# Nanobody mutations against a Rickettsiales decarboxylase-family protein

The nanobody covered a surface made up of the target's N-terminal segment, a β-strand with its adjoining loops, and a neighbouring helix that carries both charged and hydrophobic side chains. The target was an Orn/DAP/Arg decarboxylase 2 N-terminal domain-containing protein from a Rickettsiales bacterium, possibly just one domain of it. All structures here were modelled, so every effect on binding is a prediction and not a measurement.

Target sequence: MNIYNYSTFEISNLEQINSLKKTFKNEKINVIHSFKSLIWQGPFYVKEINKKIDFTKINYIVETNNNLGLIISLIDMGIKKISISNSLDKNVEDKILSIAKKKDVEIYFTKKFKKKKLNFTYKGTQ

Starting nanobody (VHH): EVQLVESGGGVVQPGGSLRLSCVASRISLRLHTMAWYRQTPGNQRDWLATITNIGTTDYADSVKGRFTVSRDNAKNTVYLQMNSLRPEDTALYYCRDEDLDYWGQGTLVTVSS

Residues are numbered sequentially along each chain, not by an antibody scheme. Each round made one mutation in the parent sequence, meaning the best design up to that point, and was compared with that parent.

## Round 1: Leu31→Tyr

Leu31→Tyr in CDR1 was predicted to boost binding. Leucine had rested against the target's helix at Glu93 and Leu97. Tyrosine kept those contacts, reached Ile84, Leu88, Ile107 and Phe109, and hydrogen-bonded to the Leu88 backbone. The ring probably filled a hydrophobic hollow while its hydroxyl found a polar partner. The binder's Arg30 also gained a salt bridge to Glu93, although its His32 lost contact with Phe109. Tyr31 entered the parent sequence.

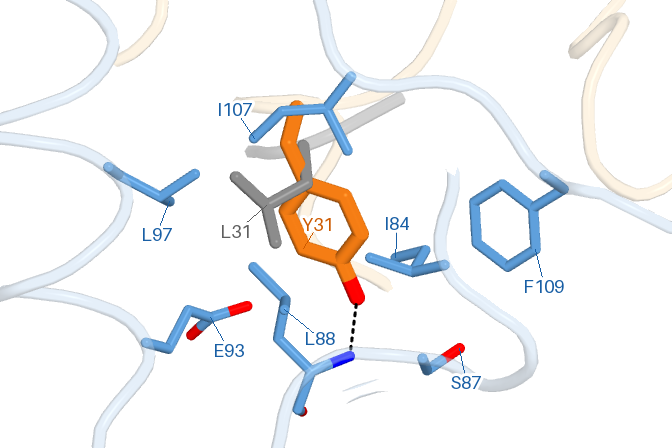
Leu31→Tyr, with the old side chain in gray, the new one in orange, and target residues including Leu88, Glu93, Leu97 and Ile107 in blue. Throughout, dashed lines are the polar contacts of just the one model drawn; the discussion ignores those that don't recur across predictions.

## Round 2: Asp99→Thr

Asp99→Thr in CDR3 was predicted to be severely damaging. Aspartate had hydrogen-bonded to the target's Tyr4 and lain against Phe109. The threonine variant could not be placed reliably on the target, so its contacts are unknown. A β-branched side chain may have fitted this part of the loop poorly. The parent kept Asp99.

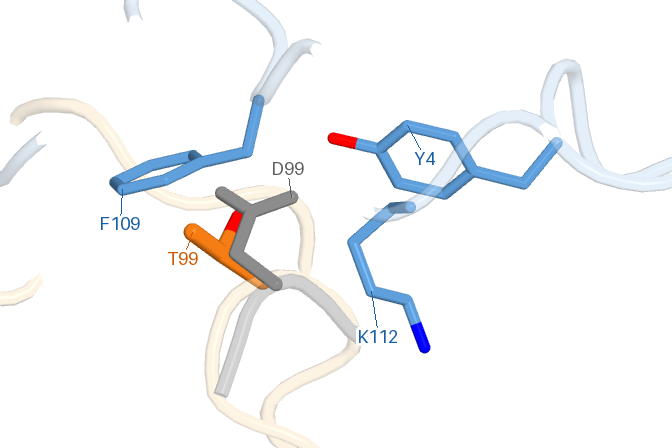
Asp99→Thr overlaid on the parent's pose, with target Tyr4, Phe109 and Lys112.

## Round 3: Asp99→Gly

With Asp99→Gly, predicted affinity increased. Glycine gave up the hydrogen bond to the target's Tyr4 and only grazed Tyr4, Phe109 and Lys112. The binder's His32 regained Phe109, while its Glu98 lost a backbone hydrogen bond to Lys112. Extra room or backbone freedom may have been worth more here than the aspartate's contacts. Gly99 was carried forward.

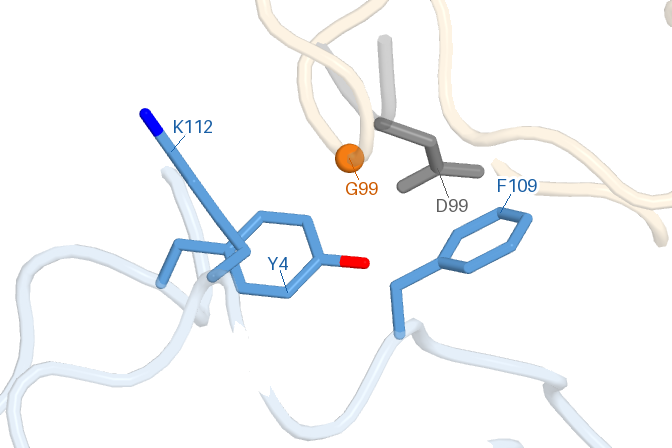
Asp99→Gly beside target Tyr4, Phe109 and Lys112.

## Round 4: Asn53→Leu

The Asn53→Leu variant, altered in CDR2, was predicted to bind far worse. Asparagine had hydrogen-bonded to the backbone of the target's Val105 and Ile107 while lying against Glu106 and Ile107. Leucine is similar in size but cannot make those bonds, which may be why no dependable binding mode emerged. Asn53 stayed.

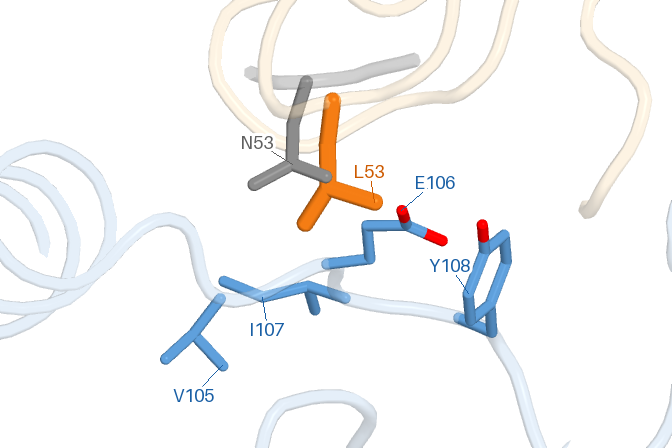
Asn53→Leu superimposed on the parent's pose, with target Val105, Glu106, Ile107 and Tyr108.

## Round 5: Tyr31→Thr

Tyr31→Thr was predicted to diminish binding sharply, and the model settled on no clear complex. Threonine also has a hydroxyl, but it is probably too short to reach the target's Leu88 backbone or to fill the space between Ile84, Leu97 and Ile107 as tyrosine had. The mutation was dropped.

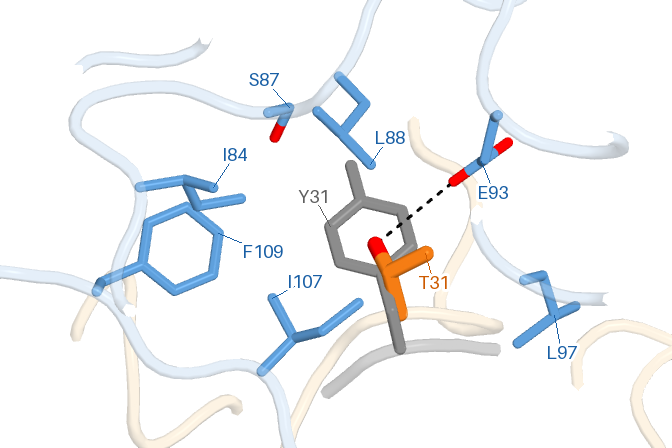
Tyr31→Thr among target Ile84, Leu88, Leu97 and Ile107.

## Round 6: Thr33→Tyr

Thr33→Tyr in CDR1 was predicted to be advantageous. Threonine had only brushed the target's Ile107 and Tyr108. Tyrosine lay against Asn2, Ile3, Tyr4 and Tyr108 and hydrogen-bonded to the Ile3 backbone, apparently using its length to engage the N-terminal segment and the strand together.

The binder's Trp47 and Thr50 picked up contact with Asn2, and its Glu98 recovered the backbone bond to Lys112. In exchange, Glu98 no longer rested against Asn2, nor His32 against Phe109. Tyr33 joined the parent sequence.

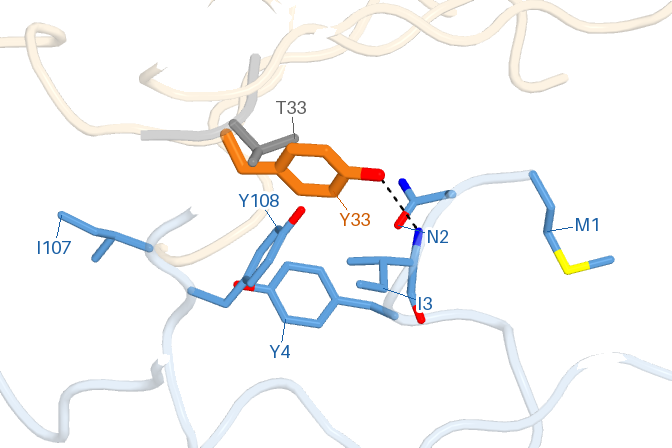
Thr33→Tyr with target Asn2, Ile3, Tyr4 and Tyr108.

## Round 7: Asp101→Glu

Asp101→Glu in CDR3 was predicted to be strongly deleterious. Like aspartate, glutamate lay against the target's Lys112 and formed a salt bridge with it. The binder did lose the contact of Trp47 with Asn2 and the backbone bond from Glu98 to Lys112. The longer side chain may have shifted the loop, but these changes do not fully explain so large a drop. Asp101 was retained.

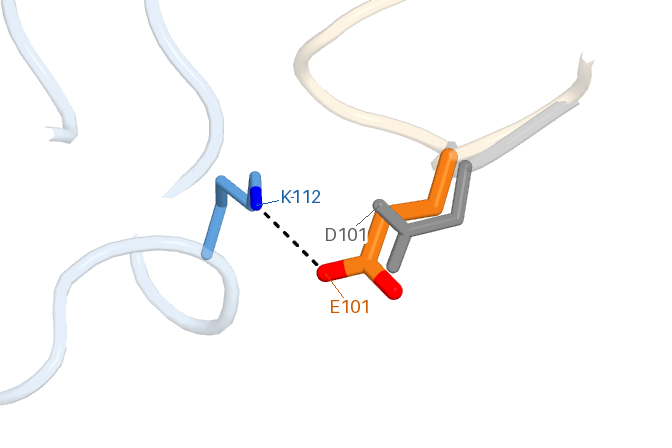
Asp101→Glu next to target Lys112.

## Round 8: Asn53→Asp

Predicted affinity decreased steeply with Asn53→Asp, and the binder's placement became uncertain. Aspartate has nearly the shape of asparagine but lacks the amide NH₂ that can donate a hydrogen bond to a backbone carbonyl. It would also bring a negative charge close to the target's Glu106. Either difference could have upset the pairing with Val105 and Ile107. The parent was unchanged.

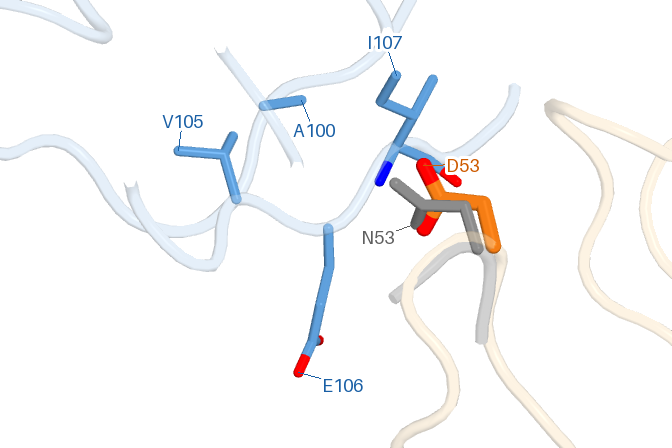
Asn53→Asp laid onto the parent's pose, with target Ala100, Val105, Glu106 and Ile107.

## Round 9: Tyr31→Leu

Tyr31→Leu, a return to the starting residue, was predicted to bind worse. Leucine still touched the target's Glu93, Leu97 and Ile107 but lost Ile84, Leu88, Phe109 and the backbone hydrogen bond. The binder's Arg30 came near the like-charged Lys90, and its Ile54 gained contact with Val105. The order of tyrosine, then leucine, then threonine suggested that this hollow favored a long side chain that filled it. Tyr31 remained.

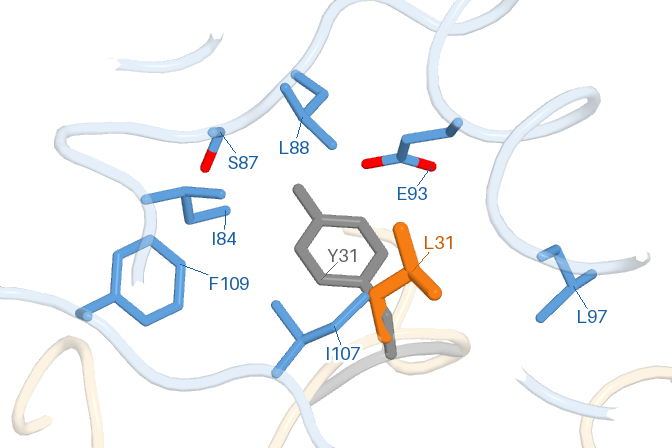
Tyr31→Leu with target Ile84, Leu88, Glu93, Leu97, Ile107 and Phe109.

## Round 10: Asp101→Asn

Asp101→Asn was predicted to be highly damaging, and no trustworthy complex was obtained. The neutral amide preserved aspartate's size but could not form its salt bridge with the target's Lys112. Taken with the glutamate result, this suggested that both charge and length mattered. The parent kept Asp101.

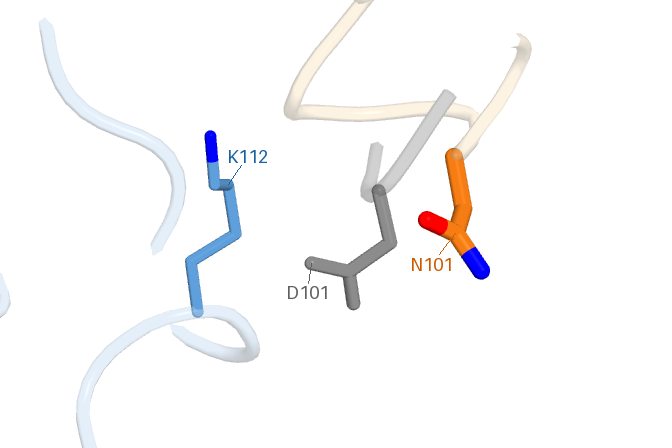
Asp101→Asn beside target Lys112.

## Round 11: Ile54→His

Ile54→His in CDR2 was predicted to diminish binding greatly. Isoleucine had nestled against the target's Asp104 and Glu106, whereas the histidine variant had no well-defined position on the target. Although those neighbours are acidic, a flat, polar ring may have fitted between them less well than a compact aliphatic group. Ile54 stayed.

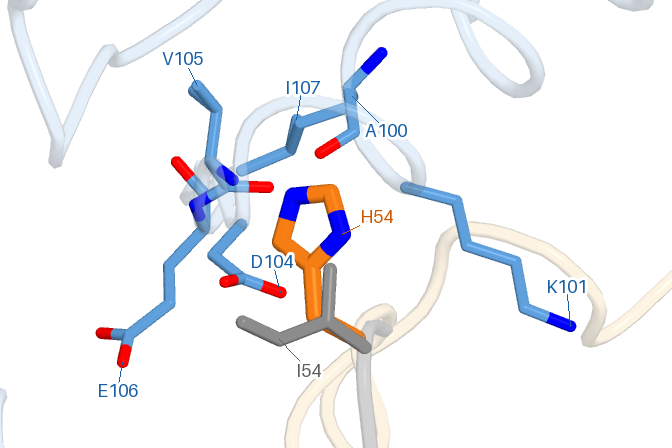
Ile54→His overlaid on the parent's pose, with target Lys101, Asp104, Val105 and Glu106.

## Round 12: Asn53→Tyr

For Asn53→Tyr, predicted affinity decreased drastically, and the model could not dock the variant with confidence. A bulky ring was unlikely to fit where the small amide had met the backbone of the target's Val105 and Ile107. Leucine, aspartate and tyrosine all lack that amide, the simplest explanation for their shared outcome. Asn53 was kept.

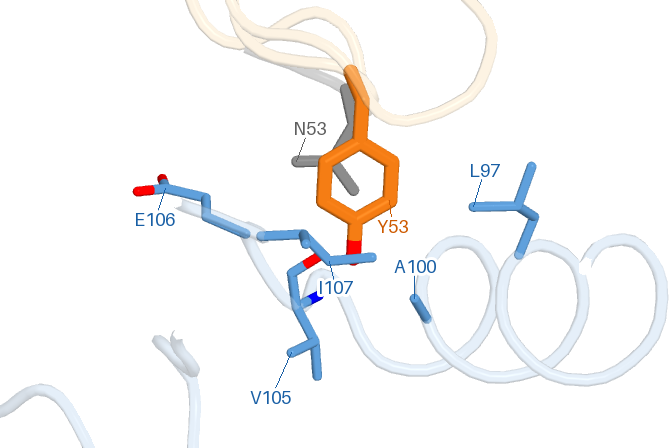
Asn53→Tyr placed on the parent's pose, with target Leu97, Ala100, Val105, Glu106 and Ile107.

## Round 13: Asp101→Gly

The Asp101→Gly variant was predicted to bind much worse and gave no reliable arrangement of the two chains. Removing the side chain eliminated both the charge and the surface that had met the target's Lys112, and may also have loosened CDR3. The mutation was not adopted.

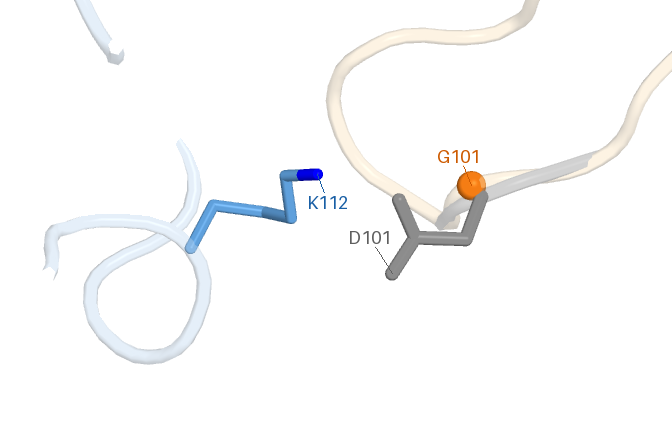
Asp101→Gly superimposed on the parent's pose, with target Lys112.

## Round 14: Ile54→Tyr

Ile54→Tyr was predicted to be very deleterious, leaving the binding mode unresolved. As with histidine, a ring replaced the branched side chain that had sat against the target's Asp104 and Glu106. This spot may have been too confined for an aromatic group, though no dependable model was available to show it. The parent retained Ile54.

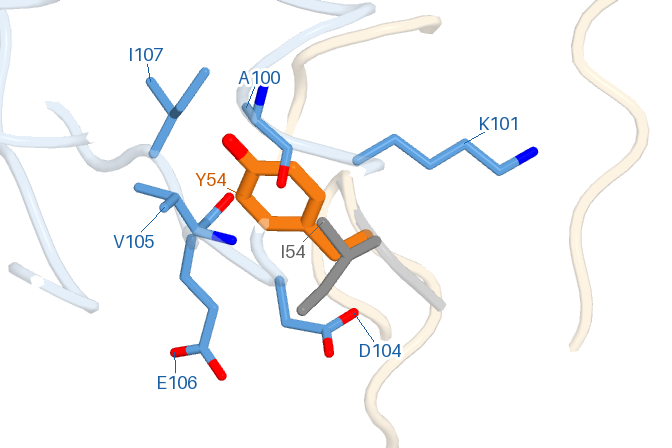
Ile54→Tyr laid onto the parent's pose, with target Lys101, Asp104, Val105 and Glu106.

## Round 15: Leu29→Ile

Leu29→Ile in CDR1 was predicted to be beneficial. Neither side chain made lasting contact with the target, so the effect was presumably indirect. The binder's Ser28 gained a hydrogen bond to the target's Glu93, and its His32 regained Phe109 while Tyr31 lost it. The altered branching may have adjusted how CDR1 was presented. Ile29 entered the parent sequence.

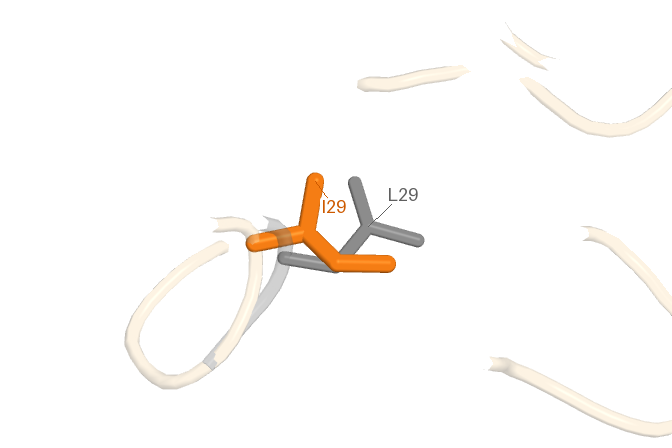
Leu29→Ile, with no target residue near enough to be drawn.

## Round 16: Gly99→Asp

Gly99→Asp was predicted to be severely damaging. Glycine had only skimmed the target's Tyr4, Phe109 and Lys112, yet restoring the starting aspartate left no credible complex. Aspartate had been compatible with a modelled interface earlier, so its cost seemed to depend on the rest of the binder. Tyr33, which now also touched Tyr4, may have left less room, but its role was not separated from that of Ile29. Gly99 stayed.

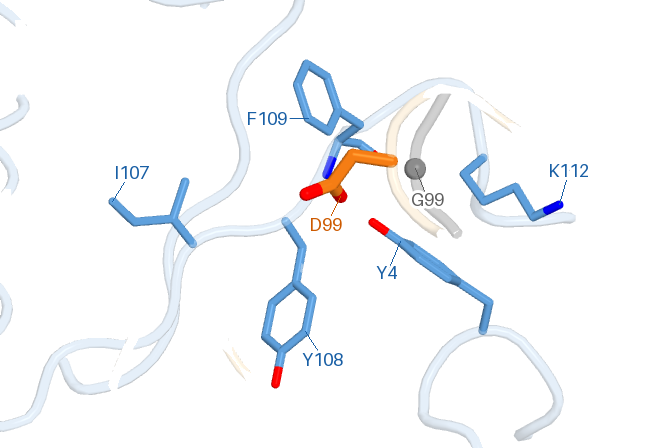
Gly99→Asp overlaid on the parent's pose, with target Tyr4, Ile107, Tyr108, Phe109 and Lys112.

## The resulting design

The best design was the one from round 15, carrying Leu29→Ile, Leu31→Tyr, Thr33→Tyr and Asp99→Gly. It was predicted to bind far better than the starting nanobody, and its interface was modelled with confidence.

Final sequence: EVQLVESGGGVVQPGGSLRLSCVASRISIRYHYMAWYRQTPGNQRDWLATITNIGTTDYADSVKGRFTVSRDNAKNTVYLQMNSLRPEDTALYYCRDEGLDYWGQGTLVTVSS

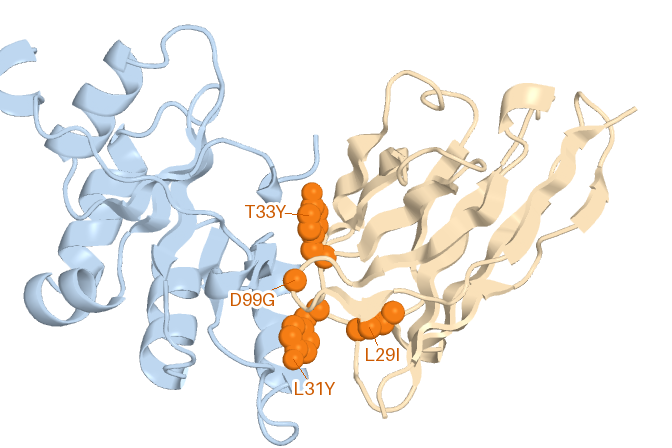
The whole final complex, with the target in pale blue, the binder in pale orange and the side chains that differ from the start as orange spheres.

## What this target wants from a binder

The predictions favored tyrosine at binder positions 31 and 33, each combining broad contact with a hydrogen bond to the target's backbone. Tyr31 filled the hollow lined by Ile84, Leu88, Leu97 and Ile107, while Tyr33 spanned the N-terminal segment and Tyr108. Smaller residues did worse at both sites.

Elsewhere they favored an exact fit: the amide of Asn53 against the backbone of the target's Val105 and Ile107, the aliphatic Ile54 beside Asp104 and Glu106, and the short, acidic Asp101 at Lys112. Gly99 and Ile29 probably helped through loop shape or clearance. The binder's Arg30 added salt bridges to Glu93 and Asp94, and its Trp47, Asp58 and Glu98 engaged the N-terminal segment, but none of these was varied.

The predictions argued against aromatic rings at binder positions 53 and 54, and against threonine or aspartate at 99. Even conservative swaps, such as Asn53→Asp and Asp101→Glu, carried large predicted costs.